# Designing an antibody Fv against mitochondrial single-stranded DNA-binding protein

The target is mitochondrial single-stranded DNA-binding protein 1-A from Xenopus laevis.

Target sequence: STDSVILERSINKVQLLGRVGQDPVMRQAEGKNPVTIFSLATNELWRSGESETFHTAGDVNQKTTWHRISVFRPGLRDVAYQHVKKGARLLVEGKIDYGEYTDKNNVRRQATTIIADNIIFLSDLRDKL

Starting Fv, with heavy chain (HC) and light chain (LC) each numbered sequentially: VH: QVQLQESGPGLVKPSETLSLTCTVSGFSVKYRLIHWVRQAPGKGLEWLGVILQNILQEYNTPFTSRLTISVDTSKNQFSLKLSSVTAADTAVYYCARESGYGFLHWGQGTLVTVSS VL: EIVLTQSPDFQSVTPKEKVTITCRASQSVDSFLHWYQQKPDQSPKLLIKHASTLESGIPSRFSGSGSGTDFTLTINSLEAEDAATYYCQQDQILPETFGQGTKLEIK

Structure prediction before any mutation:
């Protein structure tokens, strides 16, 4: 069972259709390539647990999930920085990255992000006049 | 120039299937959200559903069992099929392209009357 | 679903008056509320998007305001061509919904 490592094909693919939470930021550590970062919201409706009945004719709750989107590829990074705007409707295709870092207290933390491979603008770009 | 045009029969008999086509030009159907909206005579606007090819198909709740919205990318066309129609389905039917902030581009609409 | 309630249902107005139409959502739609004008036998025409942004080519006498659940469409100096039915629409949450409409007529 100590066989040599054989790299199997895997799939890490995420598609998110949602709305941008705020205008993107560009970040760059000294000596590193820049990254464009924004958040993408997805919404769903759900009815609260079993203890909730239709007290007022079917109470329905919204749940918003915020996804961090990181764009590293130079062409796409710059397009995203210039054209992604708060409220814009996007389809993002990419992969999920469960990054970790050690904070100032020497504690491991999770830094999950979606690394974008493609961004499809579903809004007219002129909408941000 | 972005254009949408609905077409189909103006008269459909009760219990049959209403079939409409939305032919579009000036944009690729692959990455655009197309909605269908109808308006009964003298009434308000009613959202029917939306399609984004291979990504999203969603229908308004009353129509989930009767409505199918589809796209044919080779023909740059969207289709609507509504089964088991009644007089309540008499309306002007519109297709519209979402711009991310509402619907900027609408077809001219086509009246469908359900009558024997 | 999110119910949009417009007020008033109908209003008869004199040219050059200021007209205010309201739209109230049953739950917050943030700023994802849009306004349309529809004249008889025509398709709806987008006037105001994202609560307050005037669509290109729409006269500046039209304006929109609000966020959350309470929204207002204002026509600052009504013209005869503004006789039409006005609808609000939310696209925050599926299914998308429209208000019931407000019909404006010229006296």
């Amino acid at each position: 069972s100590t066989d040599s490592v054989i790299l199997e094909r895997s799939i890490n693919k995420v598609q998110l259709l949602g709305r941008v939470g705020q205008d993107p930021v560009m970040r760059q550590a000294e000596g590193k390539n820049p990254v464009t970062i924004f958040s993408l919201a997805t919404n769903e409706l759900w009815r609260s647990g079993e203890s909730e009945t239709f007290h007022t004719a079917g109470d329905v709750n919204q749940k918003t999930t915020w996804h961090r989107i990181s764009v590293f590829r130079p062409g796409l990074r710059d397009v995203a920085y210039q054209h992604v705007k708060k409220g814009a409707r996007l389809l993002v295709e990419g992969k999920i990255d469960y990054g970790e870092y050690t904070d100032k207290n020497n504690v491991r933390r999770q830094a999950t992000t979606i690394i974008a491979d493609n961004i499809i603008f579903l809004s007219d770009l002129r909408d941000k006049l | 120039q972005v254009q949408l045009q609905e077409s189909g029969p103006g008269l459909v008999k009760p219990s049959e299937t209403l079939s409409l086509t939305c032919t579009v030009s000036g944009f690729s159907v692959k990455y655009r959200l197309i909605h269908w909206v109808r308006q009964a005579p003298g009434k308000g606007l009613e959202w029917l559903g939306v399609i984004l090819q291979n990504i999203l198909q969603e229908y308004n709740t009353p129509f989930t069992s009767r409505l199918t919205i589809s796209v044919d990318t080779s023909k740059n066309q969207f289709s609507l099929k509504l089964s088991s129609v009644t007089a309540a389905d008499t309306a002007v039917y519109y297709c519209a392209r979402e711009s991310g902030y509402g619907f900027l581009h609408w077809g001219q609409g086509t009246l469908v009357t359900v009558s024997s | 679903e999110i119910v949009l309630t417009q007020s008033p249902d109908f209003q008869s107005v004199t040219p050059k008056e200021k007209v205010t139409i309201t739209c109230r959502a049953s739950q917050s739609v943030d700023s994802f509320l849009h306004w349309y004008q529809q004249k008889p036998d025509q398709s709806p025409k987008l006037l105001i998007k994202h609560a307050s942004t005037l669509e290109s080519g729409i006269p500046s006498r039209f304006s929109g305001s609000g966020s959350g659940t309470d929204f207002t469409l204002t026509i600052n100096s009504l013209e005869a061509e503004d006789a039409a039915t006005y609808y609000c629409q939310q696209d925050q949450i599926l299914p998308e919904t429209f208000g019931q409409g407000t019909k404006l007529e010229i006296k």

All structures and binding outcomes here are computed predictions, untested by experiment.

## The CDR3 loops and HC CDR1

Does HC Y101F improve binding to the target? Yes, a predicted improvement. The tyrosine hydrogen-bonds to the backbone of target K86 and rests against target G87. Phenylalanine gives up that bond but lies across both G87 and A88, suggesting that this patch suits a plain aromatic ring. Elsewhere, HC L56 leaves target L17, and HC R97 loses its salt bridge to target D124. This variant becomes the reference, the best design so far, on which the next round builds.

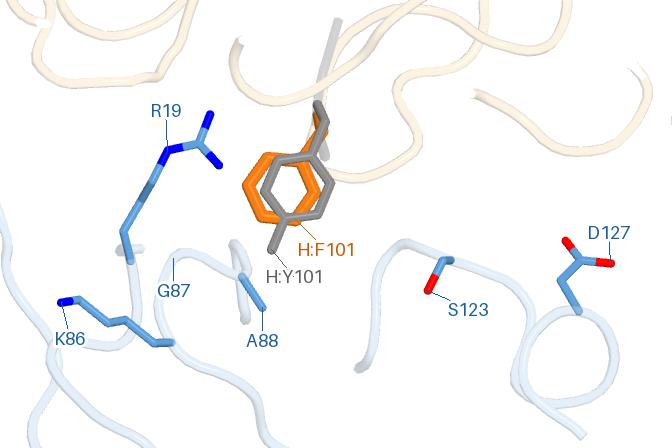
HC Y101F, with the old side chain gray, the new one orange, and target residues including K86, G87 and A88 blue. Here and below, any dashes link polar atoms that lie close in one sampled model; a bond that most other predictions lack is treated as absent in the text.

Does LC D91W favour or disfavour binding? It disfavours binding in the prediction. The aspartate forms a salt bridge with target R19 and a backbone hydrogen bond with target R89. Tryptophan trades these for packing and a backbone hydrogen bond at R19, which probably cannot repay the loss of a negative charge beside two arginines.

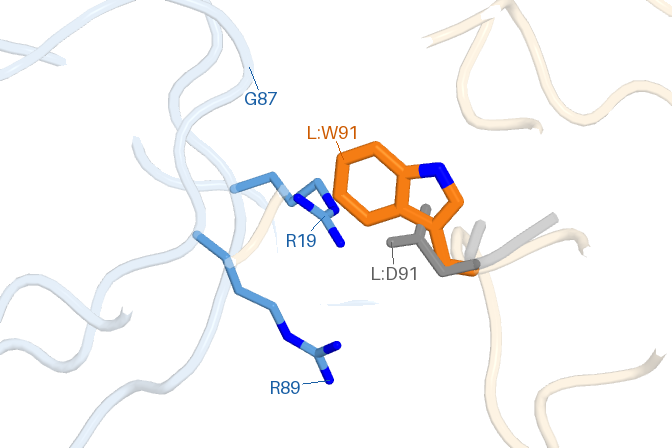
LC D91W beside target R19, G87 and R89.

Is HC R32Q with HC F101T affinity-enhancing, affinity-reducing or affinity-neutral? Affinity-reducing, as modelled. In the reference, HC R32 hydrogen-bonds to the backbone of target F121, while HC F101 covers target G87 and A88. The variant cannot be placed reliably on the target, so its contacts are unknown, and neither substitution can be blamed alone.

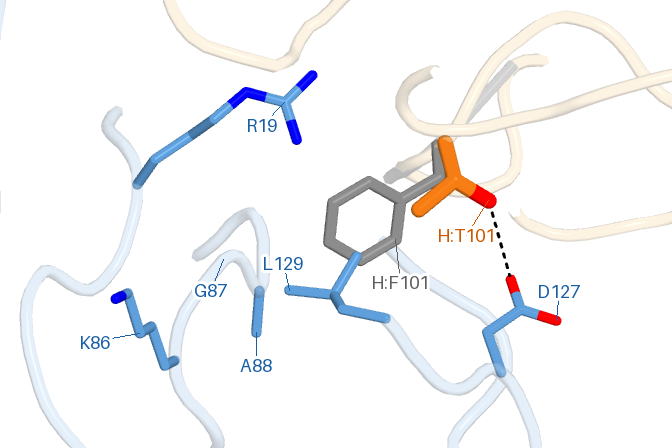
HC F101T near target K86, G87 and A88.

Suppose someone swaps in HC L33E: is that an upgrade? No, a large predicted downgrade. The leucine sits against target L122, and with glutamate no dependable binding arrangement emerges. A likely reason is the cost of pulling a charged group out of water and setting it against a hydrophobic side chain.

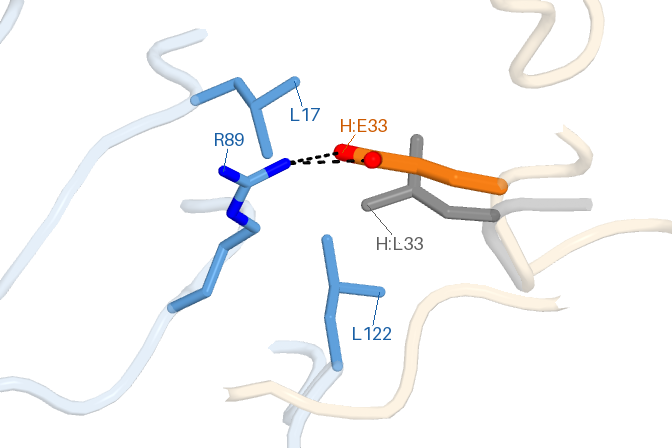
HC L33E with target L17, R89 and L122.

Is LC E96H an improvement? No, predicted binding is about the same. Glutamate and histidine both only graze target R89, so this acid seems to contribute little. HC F101 loses contact with target A88, and LC D91 its backbone hydrogen bond with target R89, at no evident cost. The reference still carries only HC Y101F.

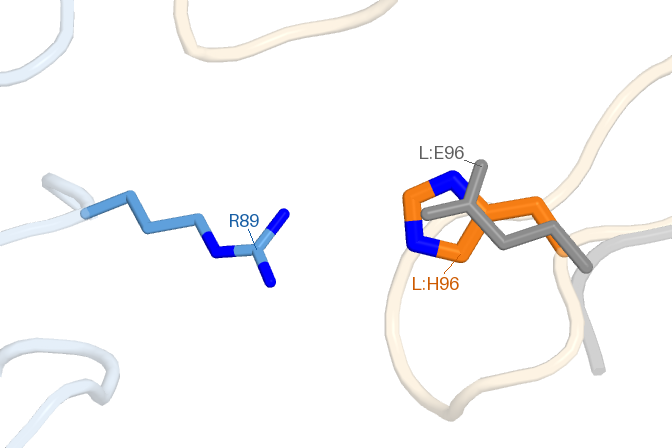
LC E96H beside target R89.

## HC CDR1 and the edges of the interface

What does HC R32W do for binding? It strongly favours predicted binding. The arginine's hydrogen bond to the backbone of target F121 gives way to a broad indole ring lying against target S123, R126 and D127. HC K30 and HC Y31 gain backbone hydrogen bonds with target R126, and HC R97 regains its salt bridge to target D124, though HC F101 slips off target A88. The ring plausibly settles the whole loop against the target's C-terminal stretch. HC R32W joins the reference.

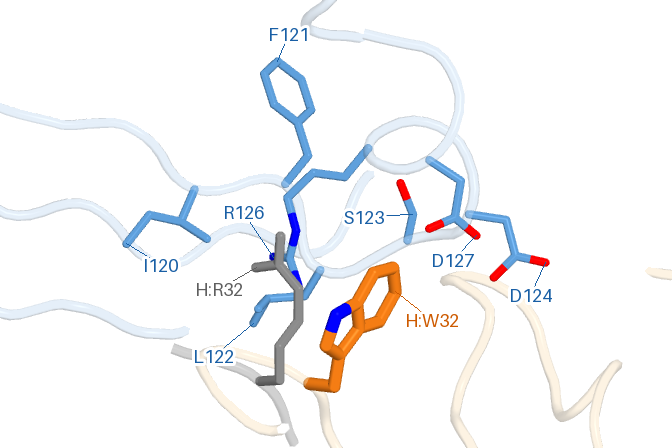
HC R32W among target F121, L122, S123, D124, R126 and D127.

How would you categorise HC K30S together with LC Q92L? Affinity-neutral, by prediction. Serine keeps the backbone hydrogen bond with target R126, a bond that need not involve the lysine side chain. Leucine, like glutamine, merely brushes target N43. LC D91 adds a backbone hydrogen bond with target R19, but the pair is not carried forward.

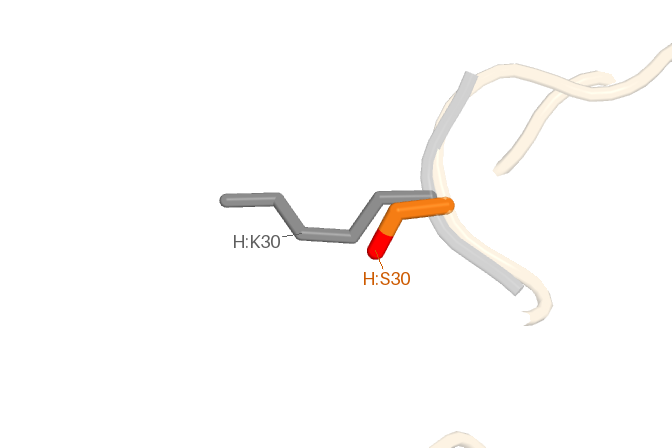
HC K30S, with no target residue near enough to draw.

Would swapping in HC Q57N and HC F103H be an upgrade? Yes, a computed upgrade. Neither position holds a steady contact with the target, before or after. Elsewhere, HC Y31 gains packing against target R126, HC W32 against target L122, and HC I55 against target L17. Meanwhile, HC W32 and HC R97 let go of target D127, and HC G100 loses a backbone hydrogen bond with target R19. The benefit appears indirect and cannot be assigned to either substitution. Both enter the reference.

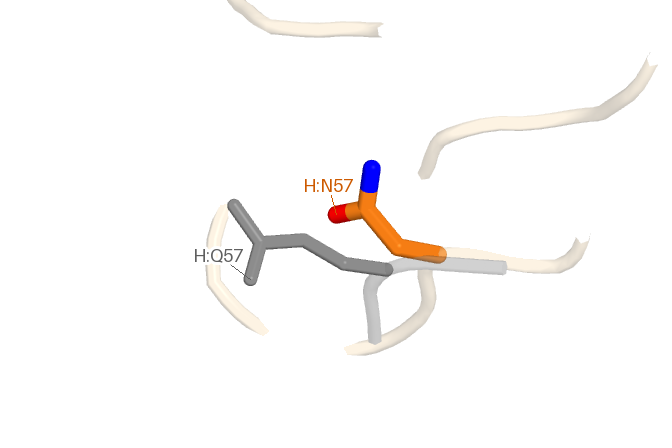
HC Q57N, with no target residue close enough to show.

## LC CDR3 and HC CDR1

Does LC Q92L on its own improve binding? No, it is a predicted regression. Glutamine skims target R19 and N43, whereas the leucine residue makes a backbone hydrogen bond with N43. The HC gains backbone hydrogen bonds with target S123 and D124, but HC K30 and HC Y31 lose theirs with target R126, and HC Y31 leaves target L91. A local gain may thus be outweighed by disturbance across the interface.

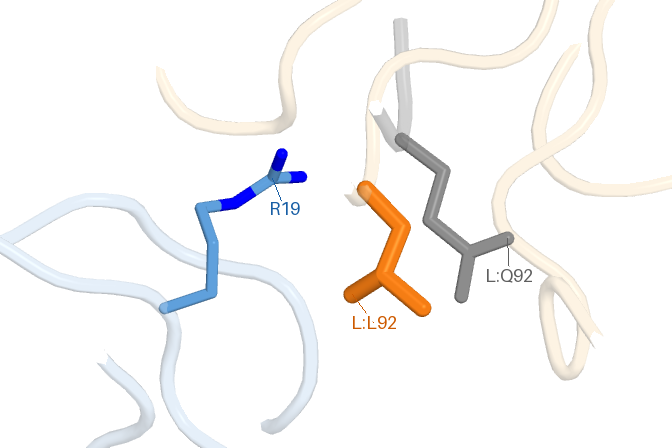
LC Q92L beside target R19.

On the present reference, does HC K30S with LC Q92L favour binding or disfavour it? It is predicted to disfavour it. LC L92 again bonds through the backbone with target N43, but this time HC S30 fails to hold target R126. HC Y31 loses target L91 and its bond with R126, and HC W32 loses target L122, despite new HC bonds with target S123 and D124. The same pair is neutral on the earlier reference, so its effect seems to depend on the surrounding sequence.

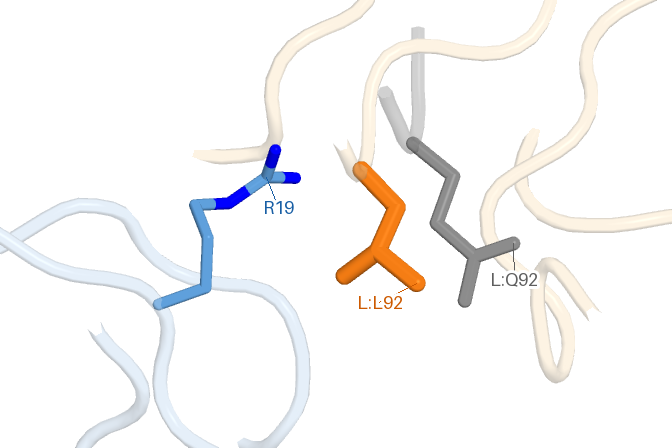
LC Q92L, from the paired substitutions, with target R19.

Is LC D91I affinity-enhancing, affinity-reducing or neutral? Sharply affinity-reducing, as computed. In this reference, the aspartate makes salt bridges and backbone hydrogen bonds with both target R19 and R89. Isoleucine offers only packing and a backbone bond at R19, and a new salt bridge from HC E98 to that arginine does not rescue it. As with tryptophan, the missing charge is the likeliest explanation.

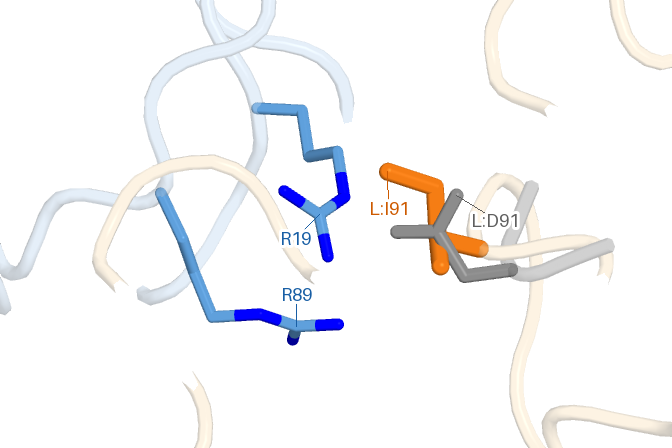
LC D91I with target R19 and R89.

## Across the HC loops

Suppose we swap in HC Y31V and HC F101T: is that an upgrade? No, a steep downgrade in modelled binding. HC Y31 lies against target L91, I120 and R126, while HC F101 covers target G87 and A88 and has a backbone hydrogen bond with target R19. With both rings replaced by small branched side chains, no trustworthy complex emerges. Lost packing is a reasonable guess, though the two effects cannot be separated.

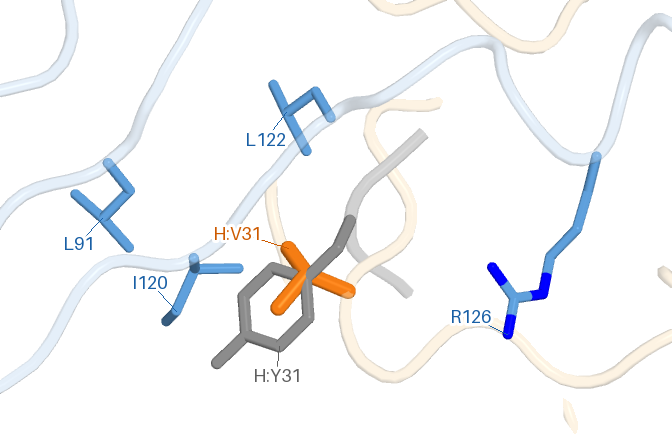
HC Y31V among target L91, I120, L122 and R126.

Does HC E58I with HC S99G represent an improvement? No, a large predicted regression. HC position 58 has no steady target contact either way, and HC position 99 goes from lightly touching target L122 and S123 to touching S123 alone. Yet the Fv shifts on the target. Despite some new contacts, HC Y31 leaves target L91 and I120, and HC K30 releases target R126. Glycine may loosen the loop, but the direct contacts do not explain the result or single out either substitution.

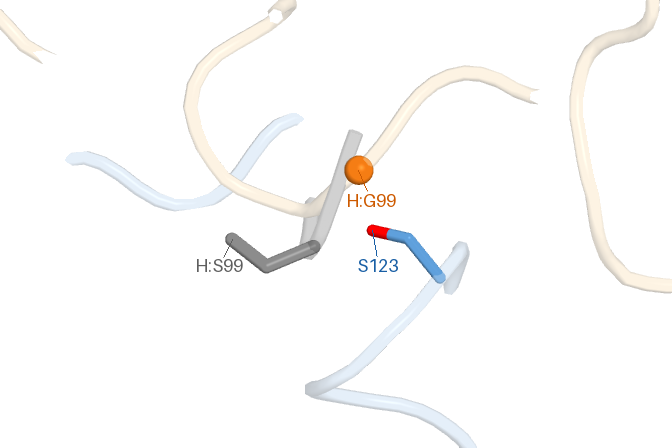
HC S99G beside target S123.

Does HC K30W favour or disfavour binding? It heavily disfavours predicted binding. The lysine residue has a backbone hydrogen bond with target R126, while tryptophan finds no lasting partner. HC Y31 loses target L91 and its own bond with R126, and HC W32 loses target L122. New LC contacts with target N43 do not compensate. The bulky ring probably unsettles its neighbours in the loop.

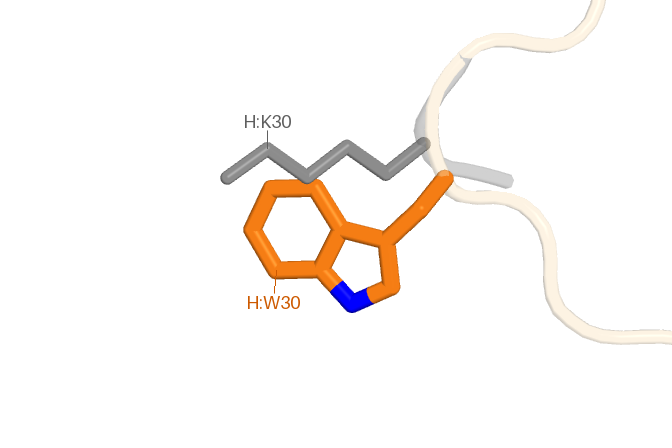
HC K30W, with the old binder overlaid on the new pose and no target residue close enough to draw.

## The whole interface

The best design carries HC R32W, Q57N, Y101F and F103H, with the LC unchanged. Its predicted binding is far better than the starting design's, and confidence in its modelled interface is moderate.

Final sequence: VH: QVQLQESGPGLVKPSETLSLTCTVSGFSVKYWLIHWVRQAPGKGLEWLGVILQNILNEYNTPFTSRLTISVDTSKNQFSLKLSSVTAADTAVYYCARESGFGHLHWGQGTLVTVSS VL: EIVLTQSPDFQSVTPKEKVTITCRASQSVDSFLHWYQQKPDQSPKLLIKHASTLESGIPSRFSGSGSGTDFTLTINSLEAEDAATYYCQQDQILPETFGQGTKLEIK

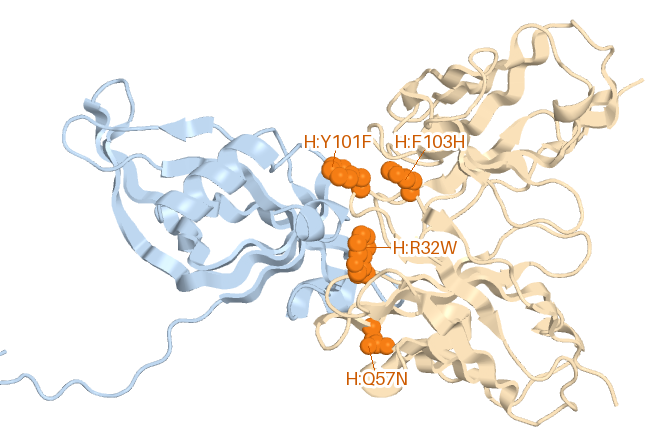
The final complex, with the target pale blue, the binder pale orange, and side chains that differ from the start as orange spheres.

So what does this target want? The predictions favour aromatic rings in three places: HC Y31 against target L91, I120 and R126, HC W32 along target L122 to D124, and HC F101 over target G87 and A88. Aliphatic HC L33, L52, I55 and L56 cover the hydrophobic patch of target L17, L91 and L122. Acids answer the arginines, with LC D91 pairing with target R19 and R89, and HC E98 with R89. HC N57 and H103 are favoured as a pair, without steady contacts of their own.

The predictions argue against an acid at HC 33, a hydrophobic residue at LC 91, tryptophan at HC 30, and shrinking HC 31 and 101 together. They also favour leaving peripheral positions such as LC Q92 alone when a substitution there draws HC CDR1 away from target L91 and R126.